A nanobody against a DUF302 domain-containing protein

The target was a DUF302 domain-containing protein from Alphaproteobacteria.

Target sequence: MSFQQRISIMRFLRICFLVLFCSTPAWAAETPAIEGTRVFQSALTFDEFLLRLKASIAAHKMGIVAEACADCGARKIGVEIAKNRVVMIYHPRFAVRMLKASIAAGIEAPLRLYVAEQKNGTQLTYRLPSFTFAPYGVQDLDAMAYELDGIFEKIVADTLK

Starting nanobody, numbered sequentially along the chain: EVQLVESGGGVVQPGGSLRLSCAASGFIFSRDDMHWVRQAPGKGPEWVSSIFGVSGATLYADSVKGRFTISRDNSKNTLYLQMNSLRPEDTALYYCARTSPRRGPIIGGNPYFDYSSQGTLVTVSS

Computed backbone of the complex, before any changes:
């Protein structure tokens, strides 16, 4: 930034509206992804997004072990909440590779993709495999996690096409 | 120190094309996800496109799908945006941004990115 001259160009008006420059925090107030996660926004409806996501998981040769439906559980106790799903994915080859590298790392599987309904679309969140496995300090886990990072990227990119 | 320098902006007629470049230095370019963001006069930043560091997979905002192409050349530490079939509503300051794996962006929403670029102005008008 060669100069802060934008303020000088906006001369008279800037003096009265120094407080109005705080309006930029509104977009900064949109929650950034927490460390070690990726967050994606889509205009697709929840049901359409979830259908595409499951098709993409299969196309990238990953399996779905289970899904958790918190809104299903809430409805059983008379509470309505926005639709959401934790989609739990795996592949036996990665499971074997992980456990050979570290039995303790088994707590991190199955890996998870979180889908949540929003007012005007759907949000996807996942933890980066490389972030999840890094604390173990095991070279073979880091190599596996890097490969999984790429697989997650491709799954999401195909879902959002 | 991280530096991002955009170039390739200018004035173009509707239906025309421009290619933006972003020269990067001060970080491991091939590891980072890279993004294009634009800001039209009087509006907030709008996410345009992303390319992932690991897979090279690409994502586009609906407003630019089929018209814009993001790419990168890791040997030159350069990010590109090929913009075709330009429209007056594409008029904006365009800038590139990076995120590291440690702090993921909110892609497709209001952008939150680590960036230090100055931007390049694209004007689409008759």
């Amino acid at each position: 930034m060669s100069f802060q001259q934008r303020i000088s160009i906006m001369r008279f008006l800037r003096i009265c509206f120094l407080v109005l420059f705080c309006s930029t925090p509104a977009w900064a107030a949109e929650t950034p992804a927490i460390e070690g996660t990726r967050v994606f926004q889509s205009a697709l409806t929840f049901d359409e997004f979830l259908l595409r996501l499951k098709a993409s998981i299969a196309a990238h040769k990953m399996g779905i072990v289970a899904e958790a439906c918190a809104d299903c559980g809430a409805r059983k106790i008379g509470v309505e909440i926005a639709k959401n799903r934790v989609v739990m994915i795996y592949h036996p080859r990665f499971a074997v590779r992980m456990l050979k590298a570290s039995i303790a790392a088994g707590i991190e599987a199955p890996l998870r993709l979180y889908v949540a309904e929003q007012k005007n679309g759907t949000q996807l969140t996942y933890r980066l495999p490389s972030f999840t496995f890094a604390p173990y300090g095991v070279q073979d886990l880091d190599a596996m996690a890097y490969e999984l990072d790429g697989i997650f990227e491709k799954i999401v990119a195909d879902t959002l096409k | 120190e991280v530096q991002l320098v955009e170039s390739g902006g200018g004035v173009v007629q509707p239906g025309g094309s421009l290619r933006l470049s972003c020269a990067a230095s001060g970080f491991i370019f091939s590891r980072d996800d890279m993004h294009w963001v634009r800001q039209a006069p009087g509006k907030g930043p709008e996410w345009v496109s992303s390319i992932f560091g690991v897979s090279g997979a690409t994502l586009y905002a609906d407003s630019v799908k089929g018209r814009f192409t993001i790419s990168r050349d890791n040997s030159k530490n350069t990010l590109y945006l090929q913009m075709n079939s330009l429209r007056p509503e594409d008029t904006a300051l365009y800038y590139c941004a990076r995120t590291s794996p440690r702090r993921g962006p909110i892609i497709g929403g209001n952008p939150y990115f680590d960036y230090s670029s100055q931007g390049t102005l694209v004007t689409v008008s008759s």

All structures and binding changes came from a computational model's assessment of each variant, not from measurement.

With S55→A/Y112→P in the binder, affinity for the target was predicted to decrease. Binder S55 had rested against target G150, E153 and K154 and made two hydrogen bonds to E153. Alanine kept the packing and the backbone bond but had no hydroxyl for the other. Proline at 112 gave up the tyrosine's contact with target P32, and binder K65 lost its hydrogen bond to the backbone of target L160. Either substitution could have been responsible. The starting design remained the parent, the best design so far and the basis of the next candidate.

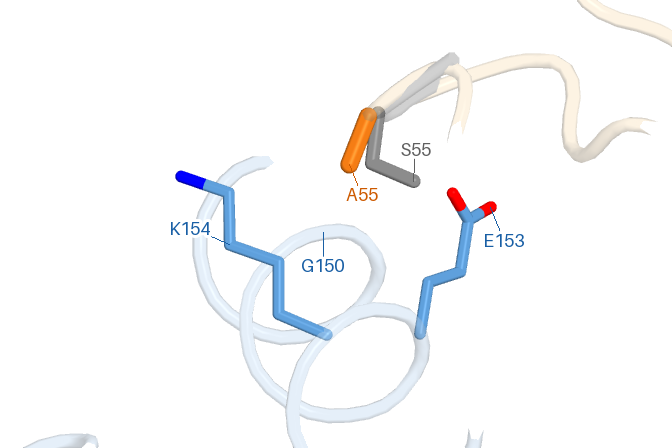
Binder S55→A beside target G150, E153 and K154, with the old side chain gray, the new one orange and target residues blue. Here and below, any dashes link polar atoms that lie close in one sampled model; the description keeps to bonds found in a majority of the models.

D33→N merited a look, because it greatly impaired predicted binding. Binder D33 had formed a salt bridge with target R38 while lying near the like charge of target E153. With asparagine, the binder could not be placed reliably on the target. Since the two side chains are similar in size, the attraction to R38 probably mattered more than any repulsion from E153. The parent was kept.

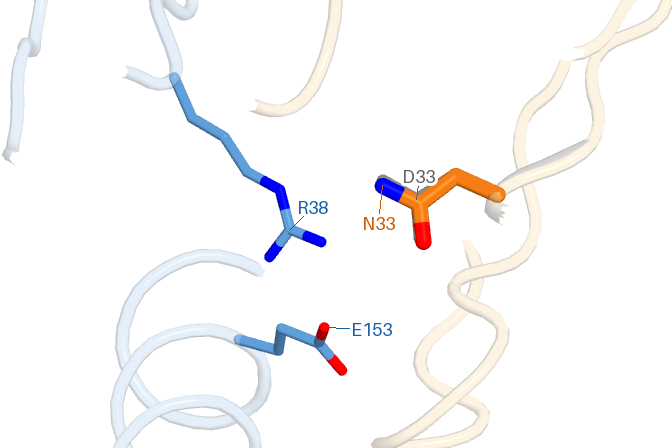
Binder D33→N, laid onto the parent's pose, near target R38 and E153.

D33→N/P105→I in the binder gave what was likely a far poorer binder than the parent. The charge that paired with target R38 was again removed, along with a proline that had only grazed target A33 and V39. No dependable arrangement of the complex emerged, and the candidate was dropped. Isoleucine did not rescue D33→N, but its own effect could not be judged.

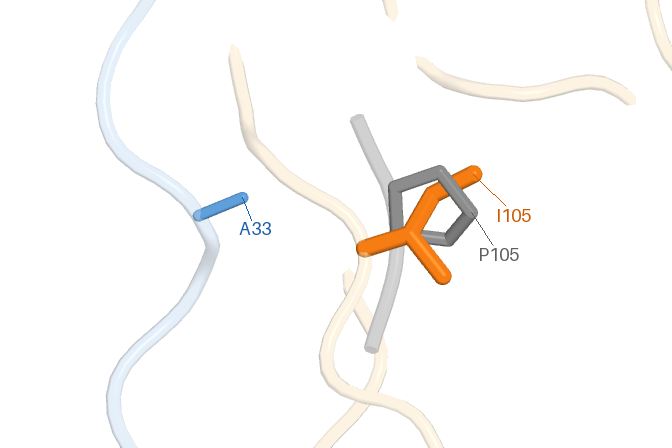
Binder P105→I, laid onto the parent's pose, near target A33.

Following V54→G, the modelled complex was about as stable as before. Binder V54 had lain against Y146, D149 and G150 on a target helix, whereas glycine only brushed target E153. Losing the side chain at so little cost suggested that this packing contributed little on balance. The parent retained valine.

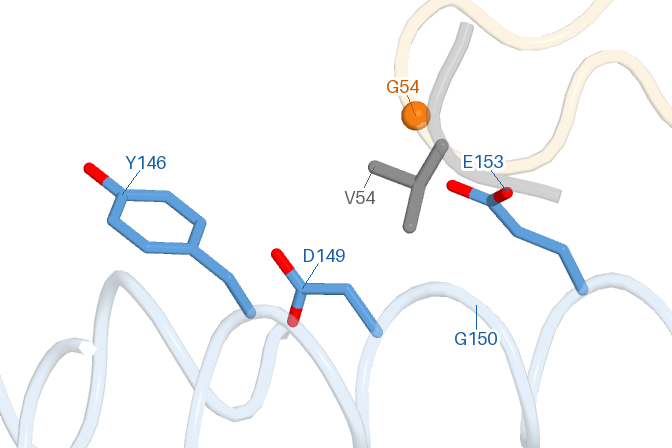
Binder V54→G beside target Y146, D149, G150 and E153.

I106→V was expected to leave the binder about as potent as the parent. Isoleucine had reached target P32, V39 and Q41, while valine, one carbon smaller, held only V39. The bond from binder K65 to target L160 also disappeared. These lost contacts appeared dispensable, but the substitution offered no advantage and was not carried forward.

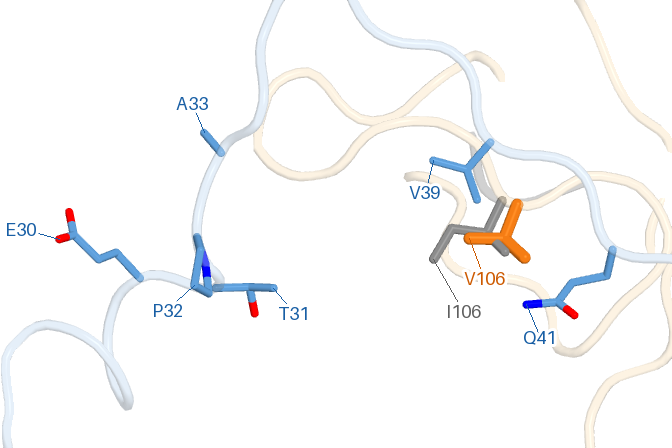
Binder I106→V among target residues including P32, V39 and Q41.

In the case of V54→T/G104→V, computed affinity increased. Binder T54 stayed against target Y146 and D149, though no longer G150, placing a more polar group of similar shape beside the acidic residue. Binder G104 had made glancing contact with target A33 and T37, and valine was similarly light against I34, T37 and R38. The binder shifted, and its I106 left target P32. These contacts did not clearly explain the gain or assign it to either substitution. Both entered the new parent.

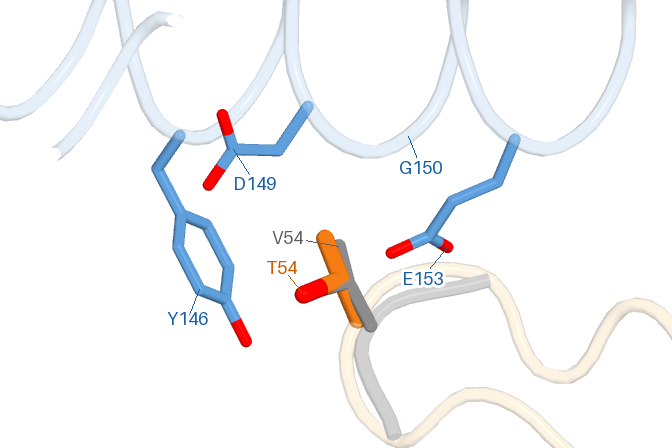
Binder V54→T beside target Y146, D149, G150 and E153.

F52→Y was notable for sharply weakening predicted binding. Binder F52 had sat against target R38, F40 and E153, but the tyrosine candidate had no trustworthy placement. Tyrosine differs only by a hydroxyl, so the site may have lacked either the room for that group or a suitably positioned hydrogen-bond partner. Phenylalanine stayed.

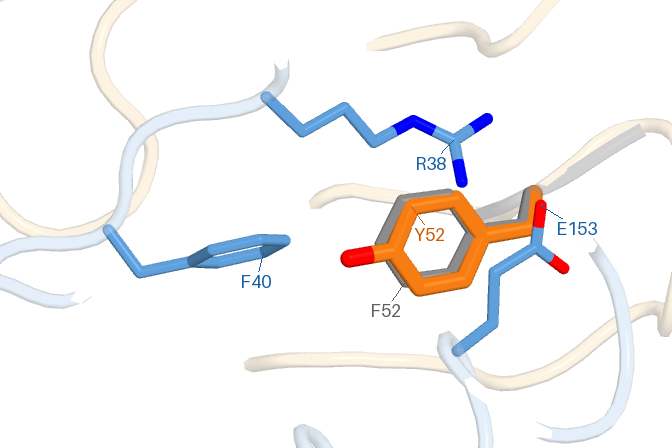
Binder F52→Y, laid onto the parent's pose, with target R38, F40 and E153.

P105→L/I106→V/G109→P yielded a binder predicted to be better than the parent. Binder P105 had only skimmed target V39. Leucine lay against target R38 and formed main-chain hydrogen bonds with T37 and V39, all on one strand. Unlike proline, leucine has a backbone NH to donate, which plausibly helped the loop pair with that strand. Binder V106 preserved the contact with target V39, and P109 settled against target Q41, which glycine had scarcely reached. The binder moved, and its F52 lost contact with target R38. All three substitutions were carried forward, although this candidate did not separate their contributions.

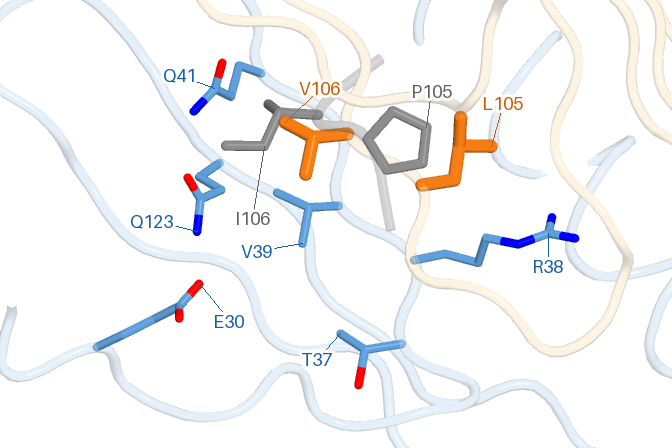
Binder P105→L and I106→V with target residues including T37, R38, V39 and Q41.

After F52→N/V106→P/I107→E, the complex was computed to be far less stable. In the parent, binder F52 had contacted target F40 and E153, and V106 had contacted target V39. Binder I107 had covered target F40 while its backbone bonded to those of V39 and Q41. The candidate could not be positioned with any certainty and was discarded. Polar side chains probably suited the surface around target F40 poorly, and proline may have distorted the paired segment, but no single cause was isolated.

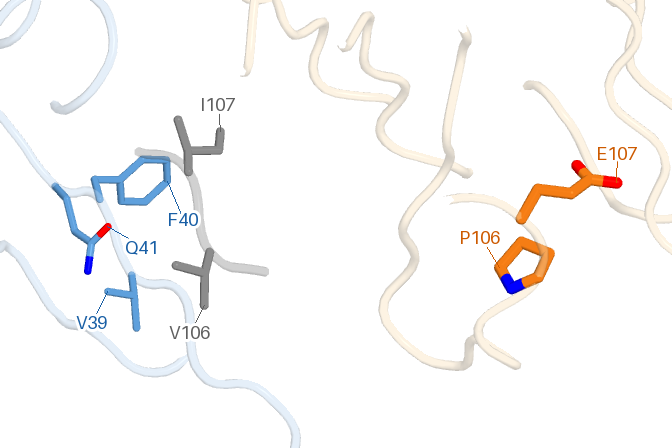
Binder V106→P and I107→E, laid onto the parent's pose, along target V39, F40 and Q41.

F52→L was predicted to render the binder less potent than the parent. Leucine maintained the contact with target E153 but lost the one with F40. The binder shifted, and a new hydrogen bond from its T54 to target E153 evidently did not compensate. Together with the tyrosine result, this suggested that position 52 needed the shape of an unsubstituted aromatic ring as well as a nonpolar character. The parent was unchanged.

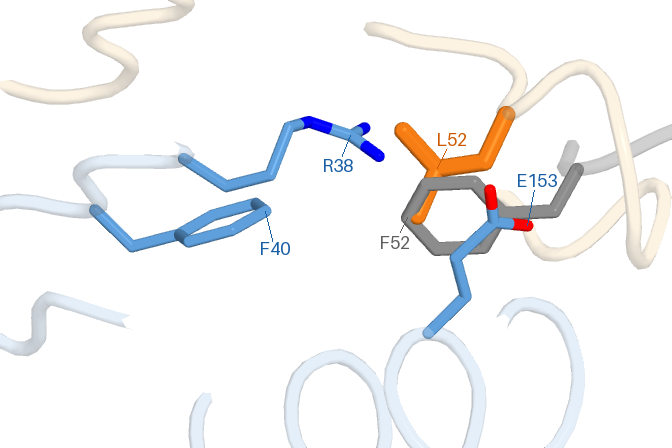
Binder F52→L with target R38, F40 and E153.

With R103→T, affinity for the target was expected to rise. Binder R103 had been only loosely in touch with target T37 and R38, whereas T103 made a backbone hydrogen bond to R38. Binder S100 gained a backbone bond to the same arginine, and V104 came to rest on target T37. A shorter, neutral side chain may have let the loop sit closer while removing a positive charge from beside target R38. This candidate became the parent.

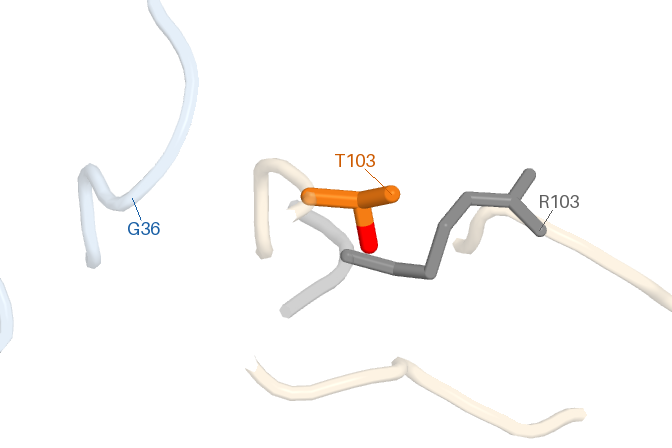
Binder R103→T near target G36.

L105→P deserved attention, because it severely impaired modelled binding. Restoring proline removed the main-chain bonds to target T37 and V39 and the packing against R38, leaving only faint contacts. Binder S100 and T103 also lost their bonds to target R38, and R102 lost its backbone pairing with target G36. A new contact between binder V106 and target Q41 was small recompense. This single substitution indicated that L105 supported much of the surrounding loop, and leucine was retained.

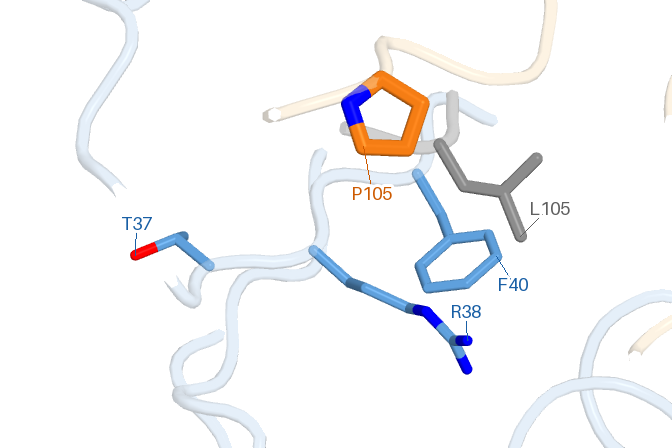
Binder L105→P beside target T37, R38 and F40.

L105→N produced what was predicted to be a much poorer binder than the parent. Where leucine had bonded to target T37 and V39 and lain against R38, asparagine merely grazed V39. The binder shifted and its V106 gained target Q41, but the bonds from binder K65 to target L160 and from binder T103 to target R38 were lost. Asparagine has a backbone NH, so that alone was apparently insufficient, and leucine's nonpolar side chain probably helped hold the segment in place. The parent stood.

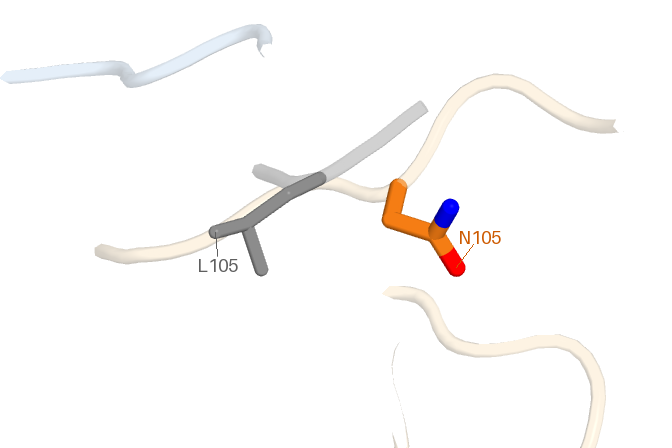
Binder L105→N, with the parent laid onto the new pose and no target residue close enough to be drawn.

Following P101→R, the predicted complex was more stable. Proline had made only marginal contact with target G36, R38, L128 and F131. Arginine extended along target L128 and Y146 and formed a salt bridge with D149. Its long hydrocarbon stem and charged tip seemed well matched to a nonpolar patch bordered by an acid. The contrast with position 103, where removing an arginine had helped, suggested that the value of a charge depended on its immediate neighbours. R101 joined the parent.

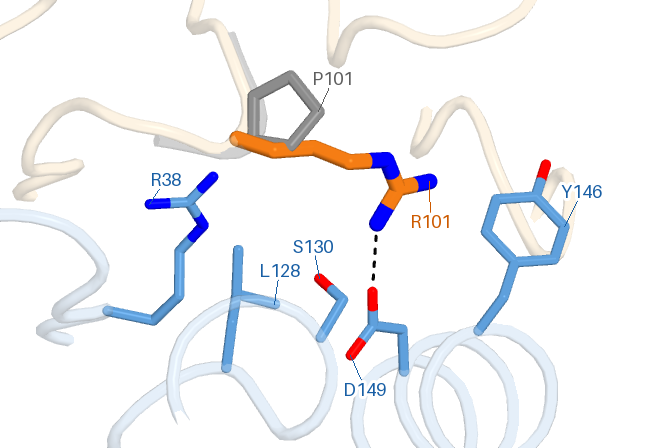
Binder P101→R, with the parent laid onto the new pose, among target R38, L128, S130, Y146 and D149.

L59→Y was expected to make the binder far less potent than the parent. Binder L59 had spanned a nonpolar patch formed by target F40 on the strand and A157 and L160 on the helix. Tyrosine retained only L160, and a new backbone hydrogen bond from binder N110 to target Q41 did not offset the loss. The larger, more rigid side chain probably could not fit where leucine had, and it was not adopted.

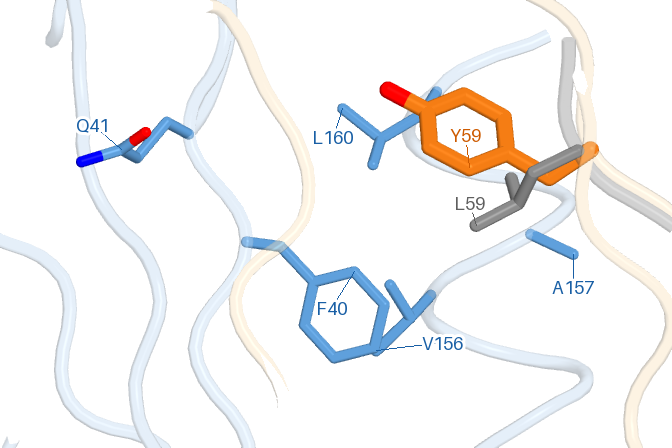
Binder L59→Y with target F40, Q41, V156, A157 and L160.

In the case of R101→P/V104→G/L105→P, predicted affinity fell steeply. All three restored starting residues. Binder position 101 lost its salt bridge to target D149 and its packing against L128 and Y146, and position 104 loosened from target T37. Proline at 105 kept contact with target R38 and a main-chain bond to V39, but not the bond to T37. As the binder shifted, its F52 regained target R38, but S100 and T103 lost their bonds to that residue, and T54 lost the contact it had by then recovered with target G150. The result agreed with the single substitutions at 101 and 105, while the share of 104 remained unknown. The parent was kept.

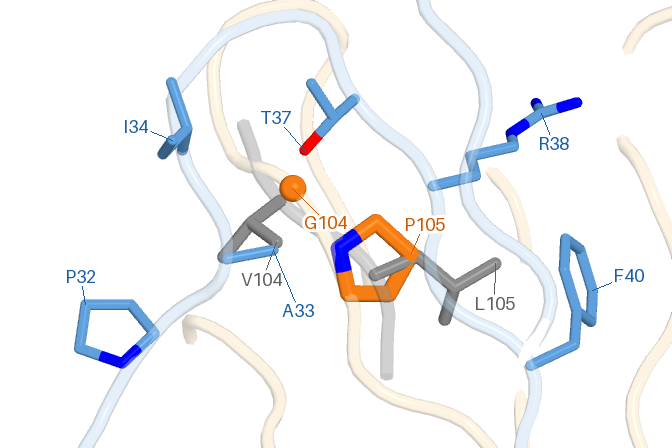
Binder V104→G and L105→P near target residues including A33, I34, T37 and R38.

L105→T/P111→V was of interest because it greatly reduced computed binding. Threonine preserved both main-chain bonds to target T37 and V39 but lacked leucine's packing against R38. Valine at 111 lost the proline's slight contact with target W27. Binder S100 and T103 no longer bonded to target R38, and V104 left target T37. New contacts from binder F52, R101 and R102 to target R38, S130 and F131, respectively, did not make up the difference. The pattern again pointed to the leucine side chain, although a cost from P111→V could not be excluded. Neither substitution was retained.

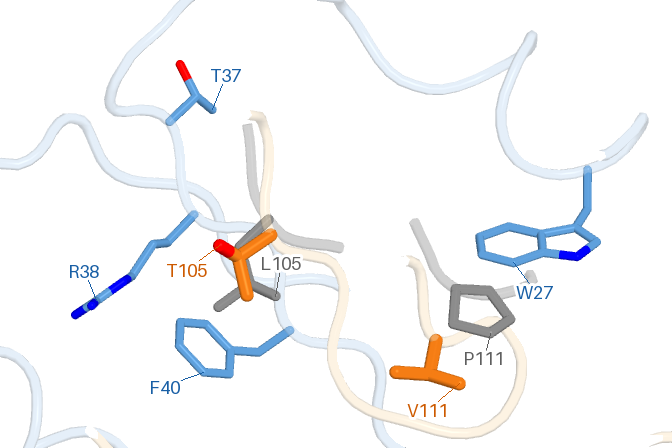
Binder L105→T and P111→V with target W27, T37, R38 and F40.

The best design overall was the parent established by P101→R. It carried V54→T/P101→R/R103→T/G104→V/P105→L/I106→V/G109→P and was predicted to bind far better than the starting nanobody, through a confidently modelled interface.

Final sequence: EVQLVESGGGVVQPGGSLRLSCAASGFIFSRDDMHWVRQAPGKGPEWVSSIFGTSGATLYADSVKGRFTISRDNSKNTLYLQMNSLRPEDTALYYCARTSRRTVLVIGPNPYFDYSSQGTLVTVSS

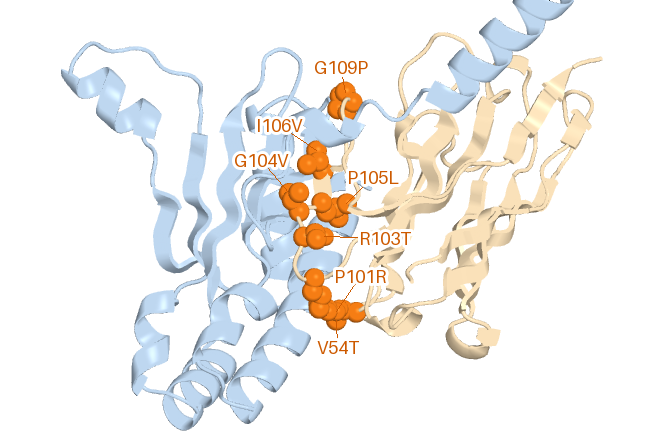
The whole final complex, with the target pale blue, the binder pale orange and the side chains that differ from the start as orange spheres.

The predictions favored a binder whose long loop paired with the target backbone from G36 to Q41, through binder R102, L105 and I107. Position 105 did best with leucine, which offered both a backbone NH and a nonpolar side chain to lay against target R38. That arginine was a focus of recognition, also taking a salt bridge from binder D33 and backbone hydrogen bonds from S100 and T103, where a small neutral residue was preferred to arginine. Around target F40, the favored arrangement was a nonpolar cluster of binder F52, L59 and I107. Along the target helix, binder R101 supplied a positive charge for D149, and the hydroxyl of binder S55 bonded to E153, though its value was never tested alone.

Binder positions 54 and 106 tolerated smaller side chains. The changes to avoid, according to the predictions, were neutralizing D33, exchanging F52 for tyrosine or leucine, enlarging L59 to tyrosine, and placing proline or a small polar residue at 105.